# Eighteen-year-old

# Side-chain swaps in a nanobody against a Bacillales N-acetyltransferase domain

The target was an N-acetyltransferase domain-containing protein from Bacillales.

Target sequence: MIIEINNKNKSEAEQILEIQIPSYKVEAELIQFDRIPRLFDTIQDLQECDETFYGYYVEGNLAGFISYMSMDESINICRMVVHPDHFNKGIASALLNHVLTTQKHAKSFIVQTGTANQPAVNLYEKHGFIEHKQDEIAEGIFLTQLIKYSN

Starting nanobody, numbered sequentially along the chain: QVQLQESGGGLVQAGGSLRLSCAASGSISSAYALGWYRQAPGKEREFVAGILRPGVTFYADSVKGRFTISRDNAKNTVYLQMNSLKPEDTAVYYCAVALRYDSAYAAYLPSAYDYWGQGTQVTVSS

Folding the sequences together gives this model.
Amino acid sequence: MIIEINNKNKSEAEQILEIQIPSYKVEAELIQFDRIPRLFDTIQDLQECDETFYGYYVEGNLAGFISYMSMDESINICRMVVHPDHFNKGIASALLNHVLTTQKHAKSFIVQTGTANQPAVNLYEKHGFIEHKQDEIAEGIFLTQLIKYSN
Amino acid sequence: QVQLQESGGGLVQAGGSLRLSCAASGSISSAYALGWYRQAPGKEREFVAGILRPGVTFYADSVKGRFTISRDNAKNTVYLQMNSLKPEDTAVYYCAVALRYDSAYAAYLPSAYDYWGQGTQVTVSS
């Protein structure tokens, strides 16, 4: 079931980090870039951030989560995390759909991911996101920004 | 609103050192990222160094091992210690603050930074 996570609670923030680190390590390997800032998050960083978190639970355990921030008339999807043991079970799609349907008042949804993270790019494109731009963050390492417009 | 003012630039001979300071008008203790960028004449602004709120640092390959970013939250100041300076380090150096952390890669993207200083010139003579 998809349930809002209280990231200000220490135990819930610990659960977030337990799956966030393994998930971003997979992205680091896919894009060949190992200094992704979210690999260095602390419990305090999670407790103090202004993002809204929703978790997907399997038998009482957090299997994945999505986070976002409202920015005027846009929603910025800040994190999309699924524990590697739960890949290919539709969890990322379910989390994404939850945000898209519950935040339908937004004019657009924005996300960034490593350009070489093809599974993530494919996921967003399947949900109507369109590549908007790419940015180089290190020699040969690119990020893709994708945008979905509600209308 | 955060206003940033860089200082400590100047002329230095190759092999020398400089320490840049960036004073903020508001608290930087809650900022997600602080960064230094530089722009040489005729070139685009490029990332030099970044520091995240927990203290983790990131450096461009061209300065790694020579430059050190640090912060002093009590003084609302971020620093860039530049050692073993080379003529190719000649540029205007800008500090920047990102108040929010809305992308996994925000520390590396100039677009993620909300406030920028006016810059300080660093000139390294051969």

All structures and binding effects described here were computed by a model, not measured.

## Round 1

The first swap was Y to H at position 105, in the binder's CDR3 loop. Y105 hydrogen-bonded to target E27 and sat against target I31, I36, I137 and L143. Predicted binding was sharply reduced, and the starting design remained the reference, the best design so far. The model could not place the variant reliably. Histidine was probably too small and polar for such greasy surroundings.

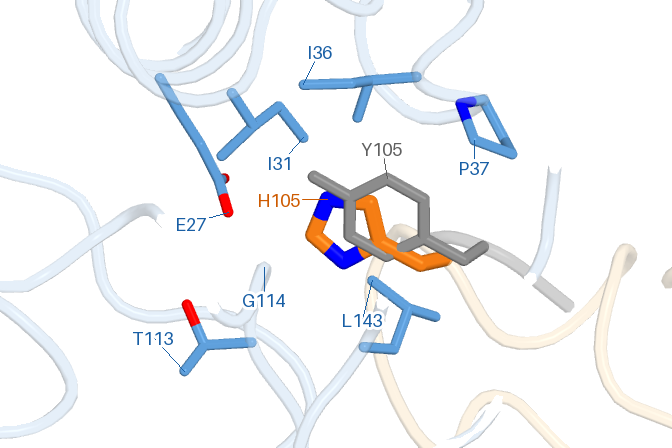
Y to H at position 105, with the old side chain gray, the new one orange and target residues, including E27, I31 and I36, blue. In every panel, a dashed line is a polar contact in that particular model; the text follows the consensus of the predictions, so the two can differ.

## Round 2

Three swaps came together: R to V at position 53 in CDR2, and S to P at position 103 and A to I at position 104 in CDR3. R53 formed salt bridges with target D45 and E48, S103 hydrogen-bonded to target Q112, and A104 touched target Y24 and R38.

The variant ranked far lower, with no dependable binding geometry. Lost charge pairing, a constrained backbone or crowding could each have contributed.

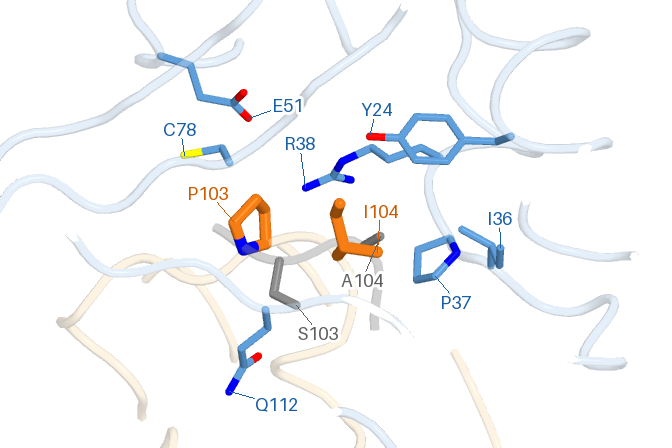
A to I at position 104 and S to P at position 103, near target Y24, R38 and Q112.

## Round 3

This round paired A to V at position 104 with Y to E at position 105. The alanine lay against target Y24 and R38, and the tyrosine against target E27 and the hydrophobic cluster beside it. The pair was predicted to bind much more weakly. No convincing complex emerged, possibly because glutamate brought a negative charge among nonpolar groups and close to another acid.

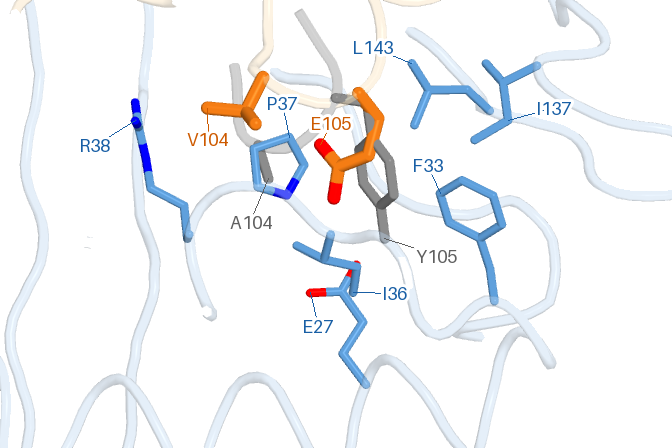
Y to E at position 105 and A to V at position 104, near target E27, I36 and R38.

## Round 4

Next came T to N at position 57 in CDR2, with Y to K at position 105. T57 made a backbone hydrogen bond to target R35, while Y105 occupied the hydrophobic cluster. Predicted binding fell steeply, and the nanobody's placement was uncertain. Burying a charged lysine was a plausible cause, though neither swap was tested alone.

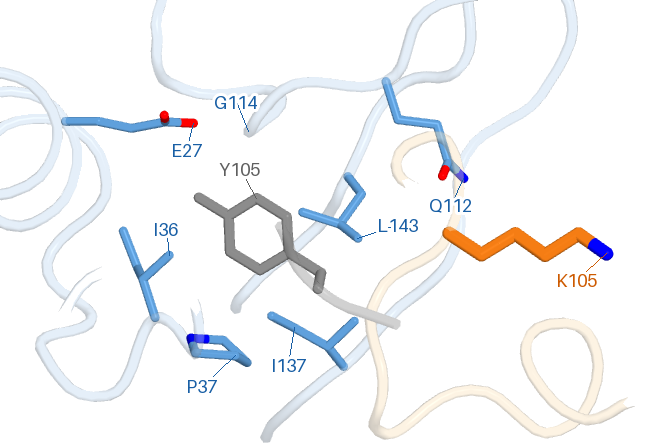
Y to K at position 105, laid onto the reference's pose, near target E27, I36 and L143.

## Round 5

Swapping Y to F at position 105 removed the hydroxyl that bonded to target E27. Predicted binding was essentially unchanged, so the reference kept its tyrosine. F105 retained all four hydrophobic partners and rested against target E27, suggesting that the ring mattered more than the hydrogen bond.

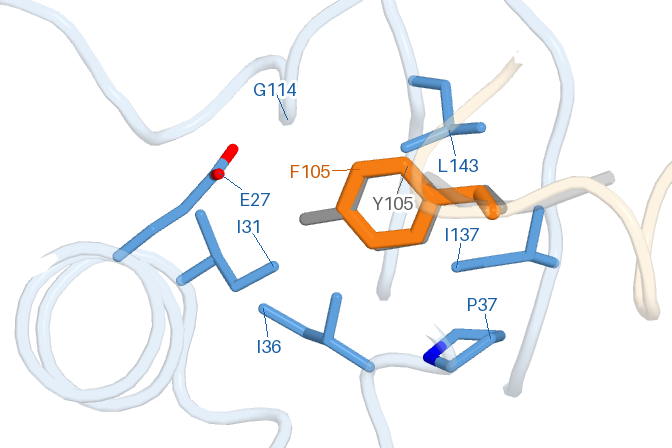
Y to F at position 105, among target E27, I31, I36, I137 and L143.

## Round 6

In CDR3, D to E at position 102 lengthened a residue that touched target N76 and made a backbone hydrogen bond to it. The variant ranked about level with the reference and was not kept. E102 preserved that bond and leaned on target M71 instead, apparently an even trade.

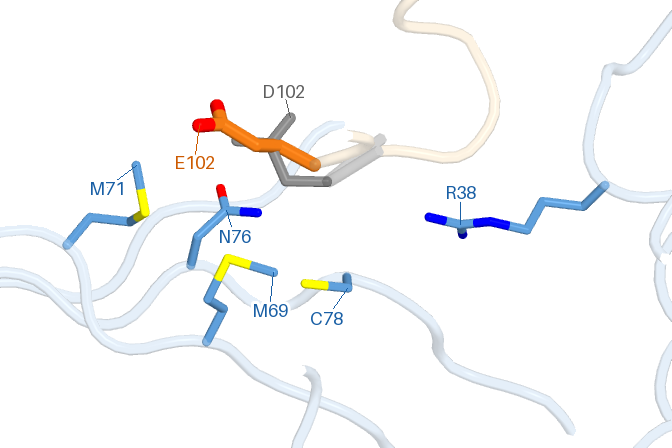
D to E at position 102, near target M69, M71 and N76.

## Round 7

CDR2 received L to F at position 52 and F to Y at position 58. L52 touched target P37, and F58 lay across target R35, P37 and F40. Together the swaps reduced predicted binding.

F52 found no stable partner, Y58 contacted target F33 and R35, and binder T57 lost its backbone bond to target R35. The larger side chains may have pushed this loop away from target P37.

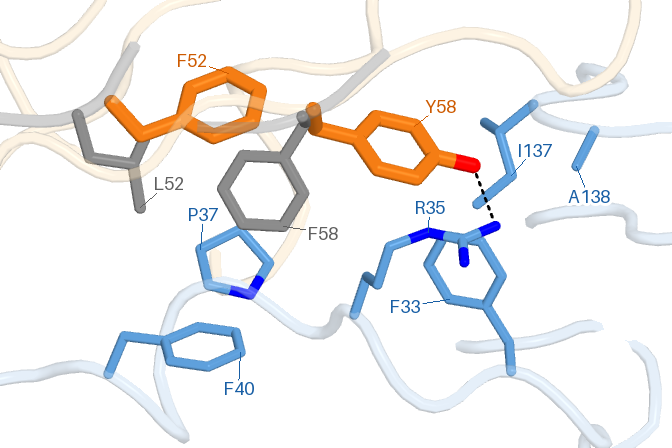
F to Y at position 58 and L to F at position 52, near target F33, R35, P37 and F40.

## Round 8

The swap D to P at position 102 replaced the aspartate that lay against target N76 and bonded to it through the backbone. Predicted binding improved, making this the new reference.

P102 still touched target N76, without the hydrogen bond. Elsewhere, binder Y32 gained a hydrogen bond to target D41, and binder S103 settled against target Q112. Proline restricts backbone motion and may have held CDR3 in a suitable shape.

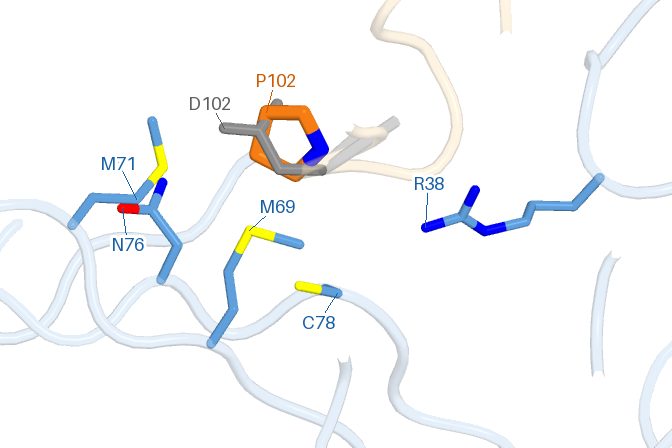
D to P at position 102, near target M71, N76 and C78.

## Round 9

This round combined Y to M at position 101 with Y to F at position 105, both in CDR3. Y101 touched target P37 and R38, with a backbone hydrogen bond to the latter. Y105 still bonded to target E27 from the hydrophobic cluster. The variant ranked higher, and both swaps were carried forward.

M101 kept the same contacts, while F105 lost its hydrogen bond and added target T113. The neutral result in round 5 hinted that flexible methionine helped, but that comparison involved a different reference.

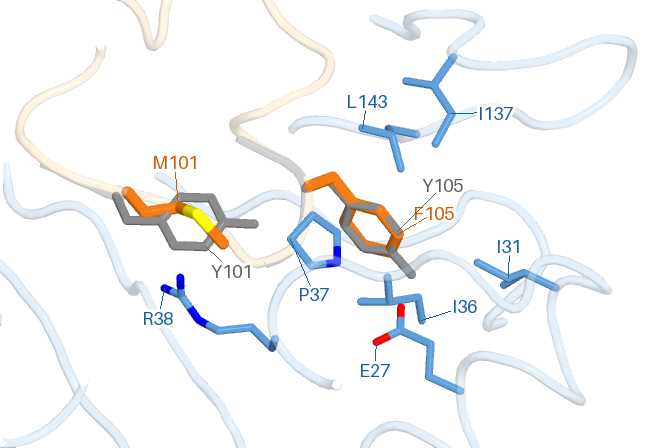
Y to F at position 105 and Y to M at position 101, near target I31, I36, P37 and R38.

## Round 10

The swaps, all in CDR3, were S to G at position 103, Y to F at position 108 and L to N at position 109. S103 bonded to target Q112, and L109 touched target D135 and L143. Y108 nestled among target F33, P37 and I137 and hydrogen-bonded to the backbone of target R35.

Predicted binding was greatly reduced. G103 and N109 only grazed the target, while F108 kept its packing without the hydrogen bond. Several modest losses probably added up.

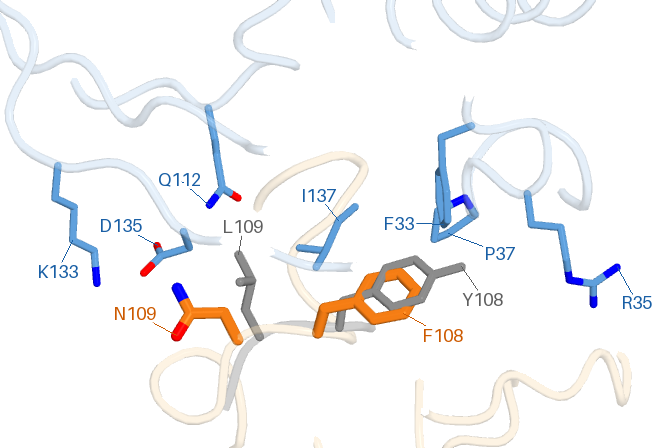
Y to F at position 108 and L to N at position 109, near target F33, R35 and D135.

## Round 11

Here S to N at position 103 accompanied A to I at position 107, also in CDR3. S103 bonded to target Q112, and A107 only brushed target P37. The result was predicted to bind more tightly and became the reference.

N103 held on to target Q112 and added a backbone hydrogen bond to target R38, while I107 pressed against target P37. Binder P102 gained a backbone bond to target N76. Either larger side chain could have filled spare room.

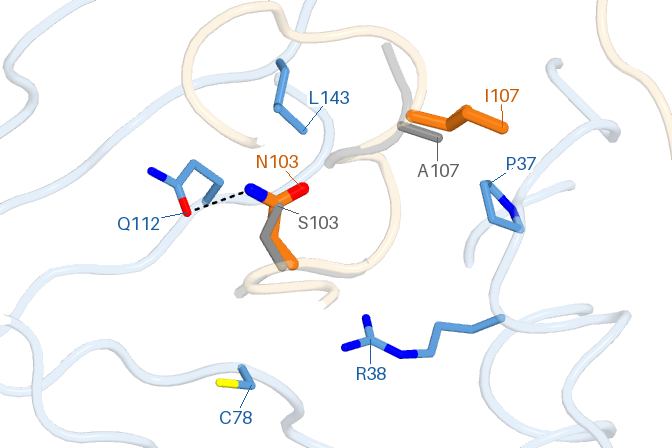
S to N at position 103 and A to I at position 107, near target P37, R38 and Q112.

## Round 12

CDR3 took R to E at position 100, P to I at position 102 and Y to M at position 108. R100 rested on target M69, P102 had its backbone bond to target N76, and Y108 bonded to the backbone of target R35. This combination ranked lower.

E100 still touched target M69 but sat near the acidic target residues D50 and E51. I102 kept the backbone bond, and M108 kept only the tyrosine's packing. Repulsion, a looser loop and the missing hydrogen bond were all plausible costs.

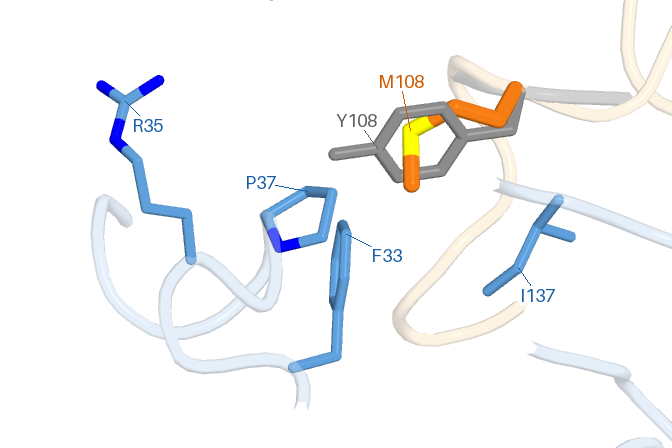
Y to M at position 108, near target F33, R35, P37 and I137.

## Round 13

The swaps were Y to L at position 32 and L to A at position 34 in CDR1, plus P to N at position 54 in CDR2. Y32 bonded to target D41 and touched target D45, L34 had no lasting target contact, and P54 touched target T42. Predicted binding improved, and all three entered the reference.

Neither L32 nor A34 engaged the target steadily, but N54 hydrogen-bonded to target D45 and the backbone of target F40. Binder R53 lost its salt bridge to target D45, and binder D61 was no longer near the like-charged target E139. The asparagine's bonds may have outweighed the losses, although no variant isolated them.

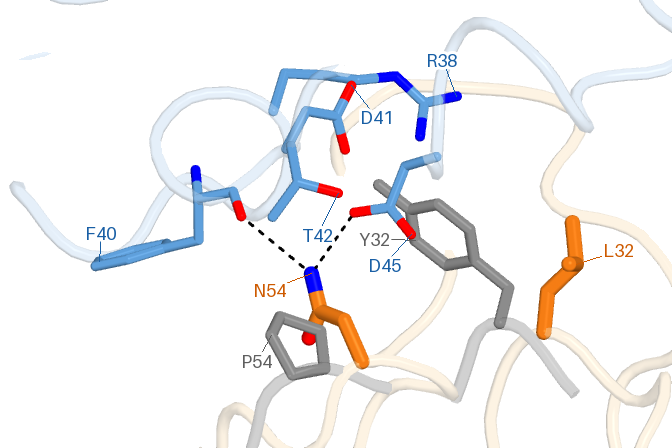
P to N at position 54 and Y to L at position 32, near target F40, D41, T42 and D45.

## Round 14

In CDR2, L to Y at position 52 came with V to K at position 56. L52 by now scarcely reached target P37, and V56 lay on target F40. The variant was predicted to bind more weakly.

Y52 contacted target P37 and K56 stayed on target F40, but binder T57 and M101 lost their backbone bonds to target R35 and R38, respectively. As in round 7, extra bulk may have disturbed the neighboring backbone.

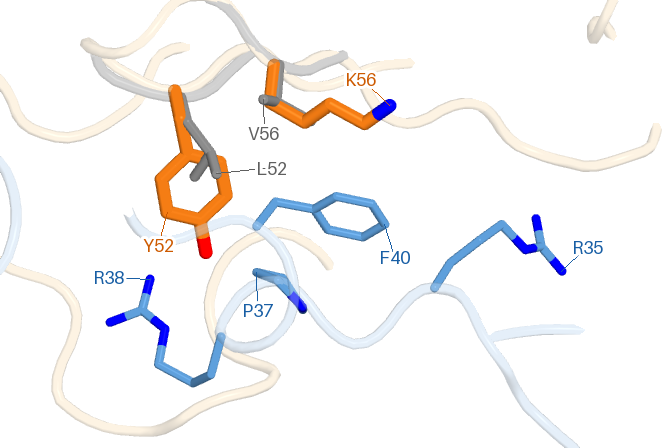
V to K at position 56 and L to Y at position 52, near target R35, P37 and F40.

## Round 15

The single swap F to R at position 105 replaced the ring lying against target E27, I31, I36, I137 and L143. Predicted binding was reduced. R105 formed a salt bridge with target E27 but lost target I31 and I137, and binder M101 lost its backbone bond. The charge pair apparently could not repay the lost hydrophobic packing.

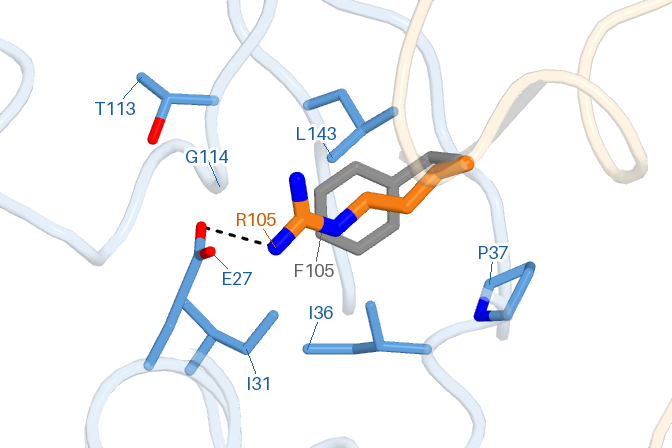
F to R at position 105, near target E27, I31, I36 and L143.

## Round 16

This round joined F to G at position 58 with Y to D at position 108. Both rings touched target P37, with F58 also covering target R35 and F40, and Y108 target F33 and I137. The design ranked far below the reference, and the model found no trustworthy arrangement. Removing both rings probably stripped away too much nonpolar surface.

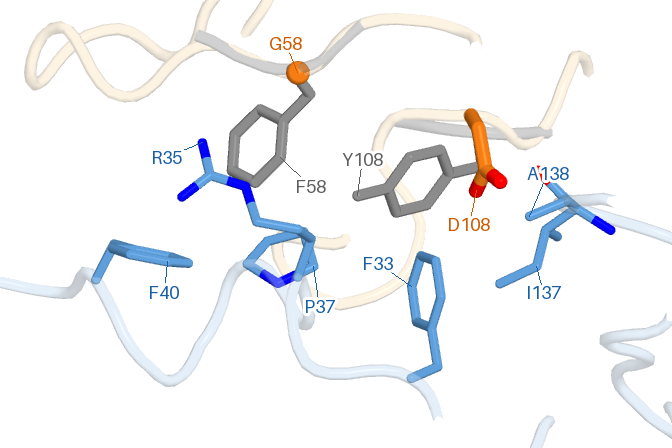
Y to D at position 108 and F to G at position 58, laid onto the reference's pose, near target F33, P37 and F40.

## Round 17

Made alone, Y to I at position 108 replaced the residue that touched target F33, P37 and I137 and bonded to the backbone of target R35. Predicted binding weakened. I108 retained target F33 and I137 but lost the other two interactions, suggesting that the site favored tyrosine's reach and hydroxyl as well as its hydrophobicity.

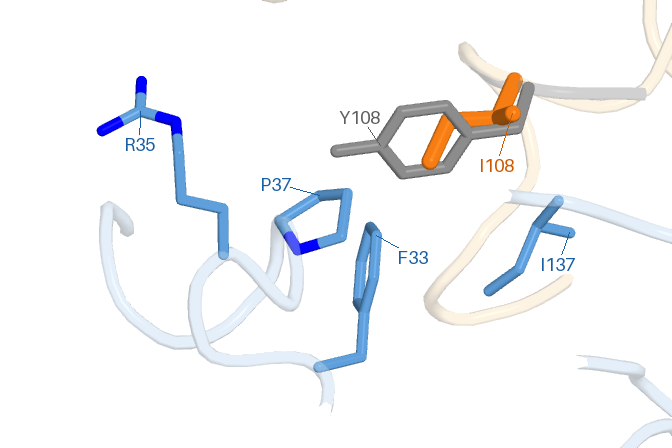
Y to I at position 108, near target F33, R35, P37 and I137.

## Round 18

The swap M to W at position 101 enlarged a residue whose steady contact was a backbone hydrogen bond to target R38. It ranked lower and was not kept. W101 lay against target P37 and R38 without that bond, perhaps because the bulky ring displaced the backbone.

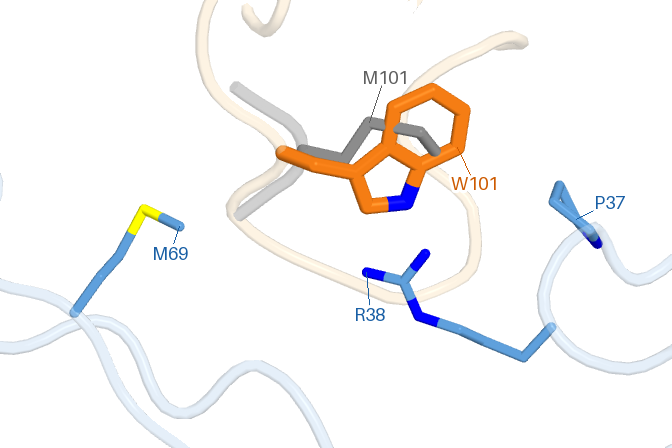
M to W at position 101, near target P37, R38 and M69.

## The best design

The reference from round 13, which carried the swaps from rounds 8, 9 and 11, was best overall. It ranked far higher than the start, with a confidently predicted interface.

Final sequence: QVQLQESGGGLVQAGGSLRLSCAASGSISSALAAGWYRQAPGKEREFVAGILRNGVTFYADSVKGRFTISRDNAKNTVYLQMNSLKPEDTAVYYCAVALRMPNAFAIYLPSAYDYWGQGTQVTVSS

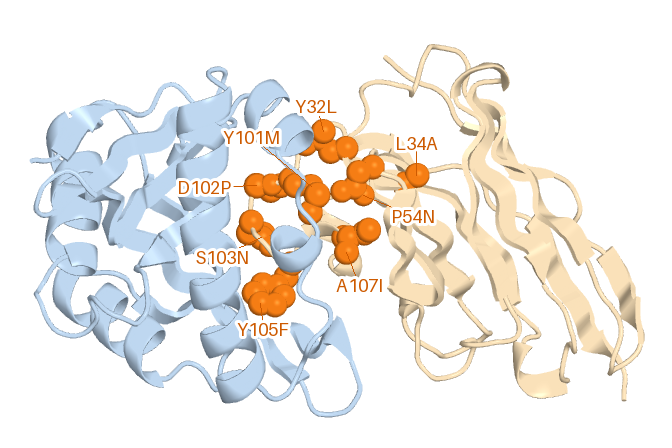
The final complex, with the target pale blue, the binder pale orange and side chains that differ from the start as orange spheres.

## What this target wants from a binder

The predictions favored an interface built around three binder rings. Position 105 suited phenylalanine or tyrosine against target I31, I36, I137 and L143. Position 108 suited tyrosine, which combined packing with a bond to the backbone of target R35. Phenylalanine at 58 covered target P37 and F40, though it was never swapped alone.

Around these, the model preferred proline at binder position 102. Methionine at 101, asparagines at 54 and 103, and isoleucine at 107 arrived in favorable combinations, so their individual value remained uncertain. The best design also kept a small A104, a hydrophobic L109 and the salt bridge from R53 to target E48.

The predictions argued against histidine or charged residues at binder position 105, replacing Y108, and tryptophan at 101. More tentatively, they disfavored aromatic bulk at 52 and an acid at 100. Added bulk tended to rank lower when it cost backbone hydrogen bonds to target R35 or R38.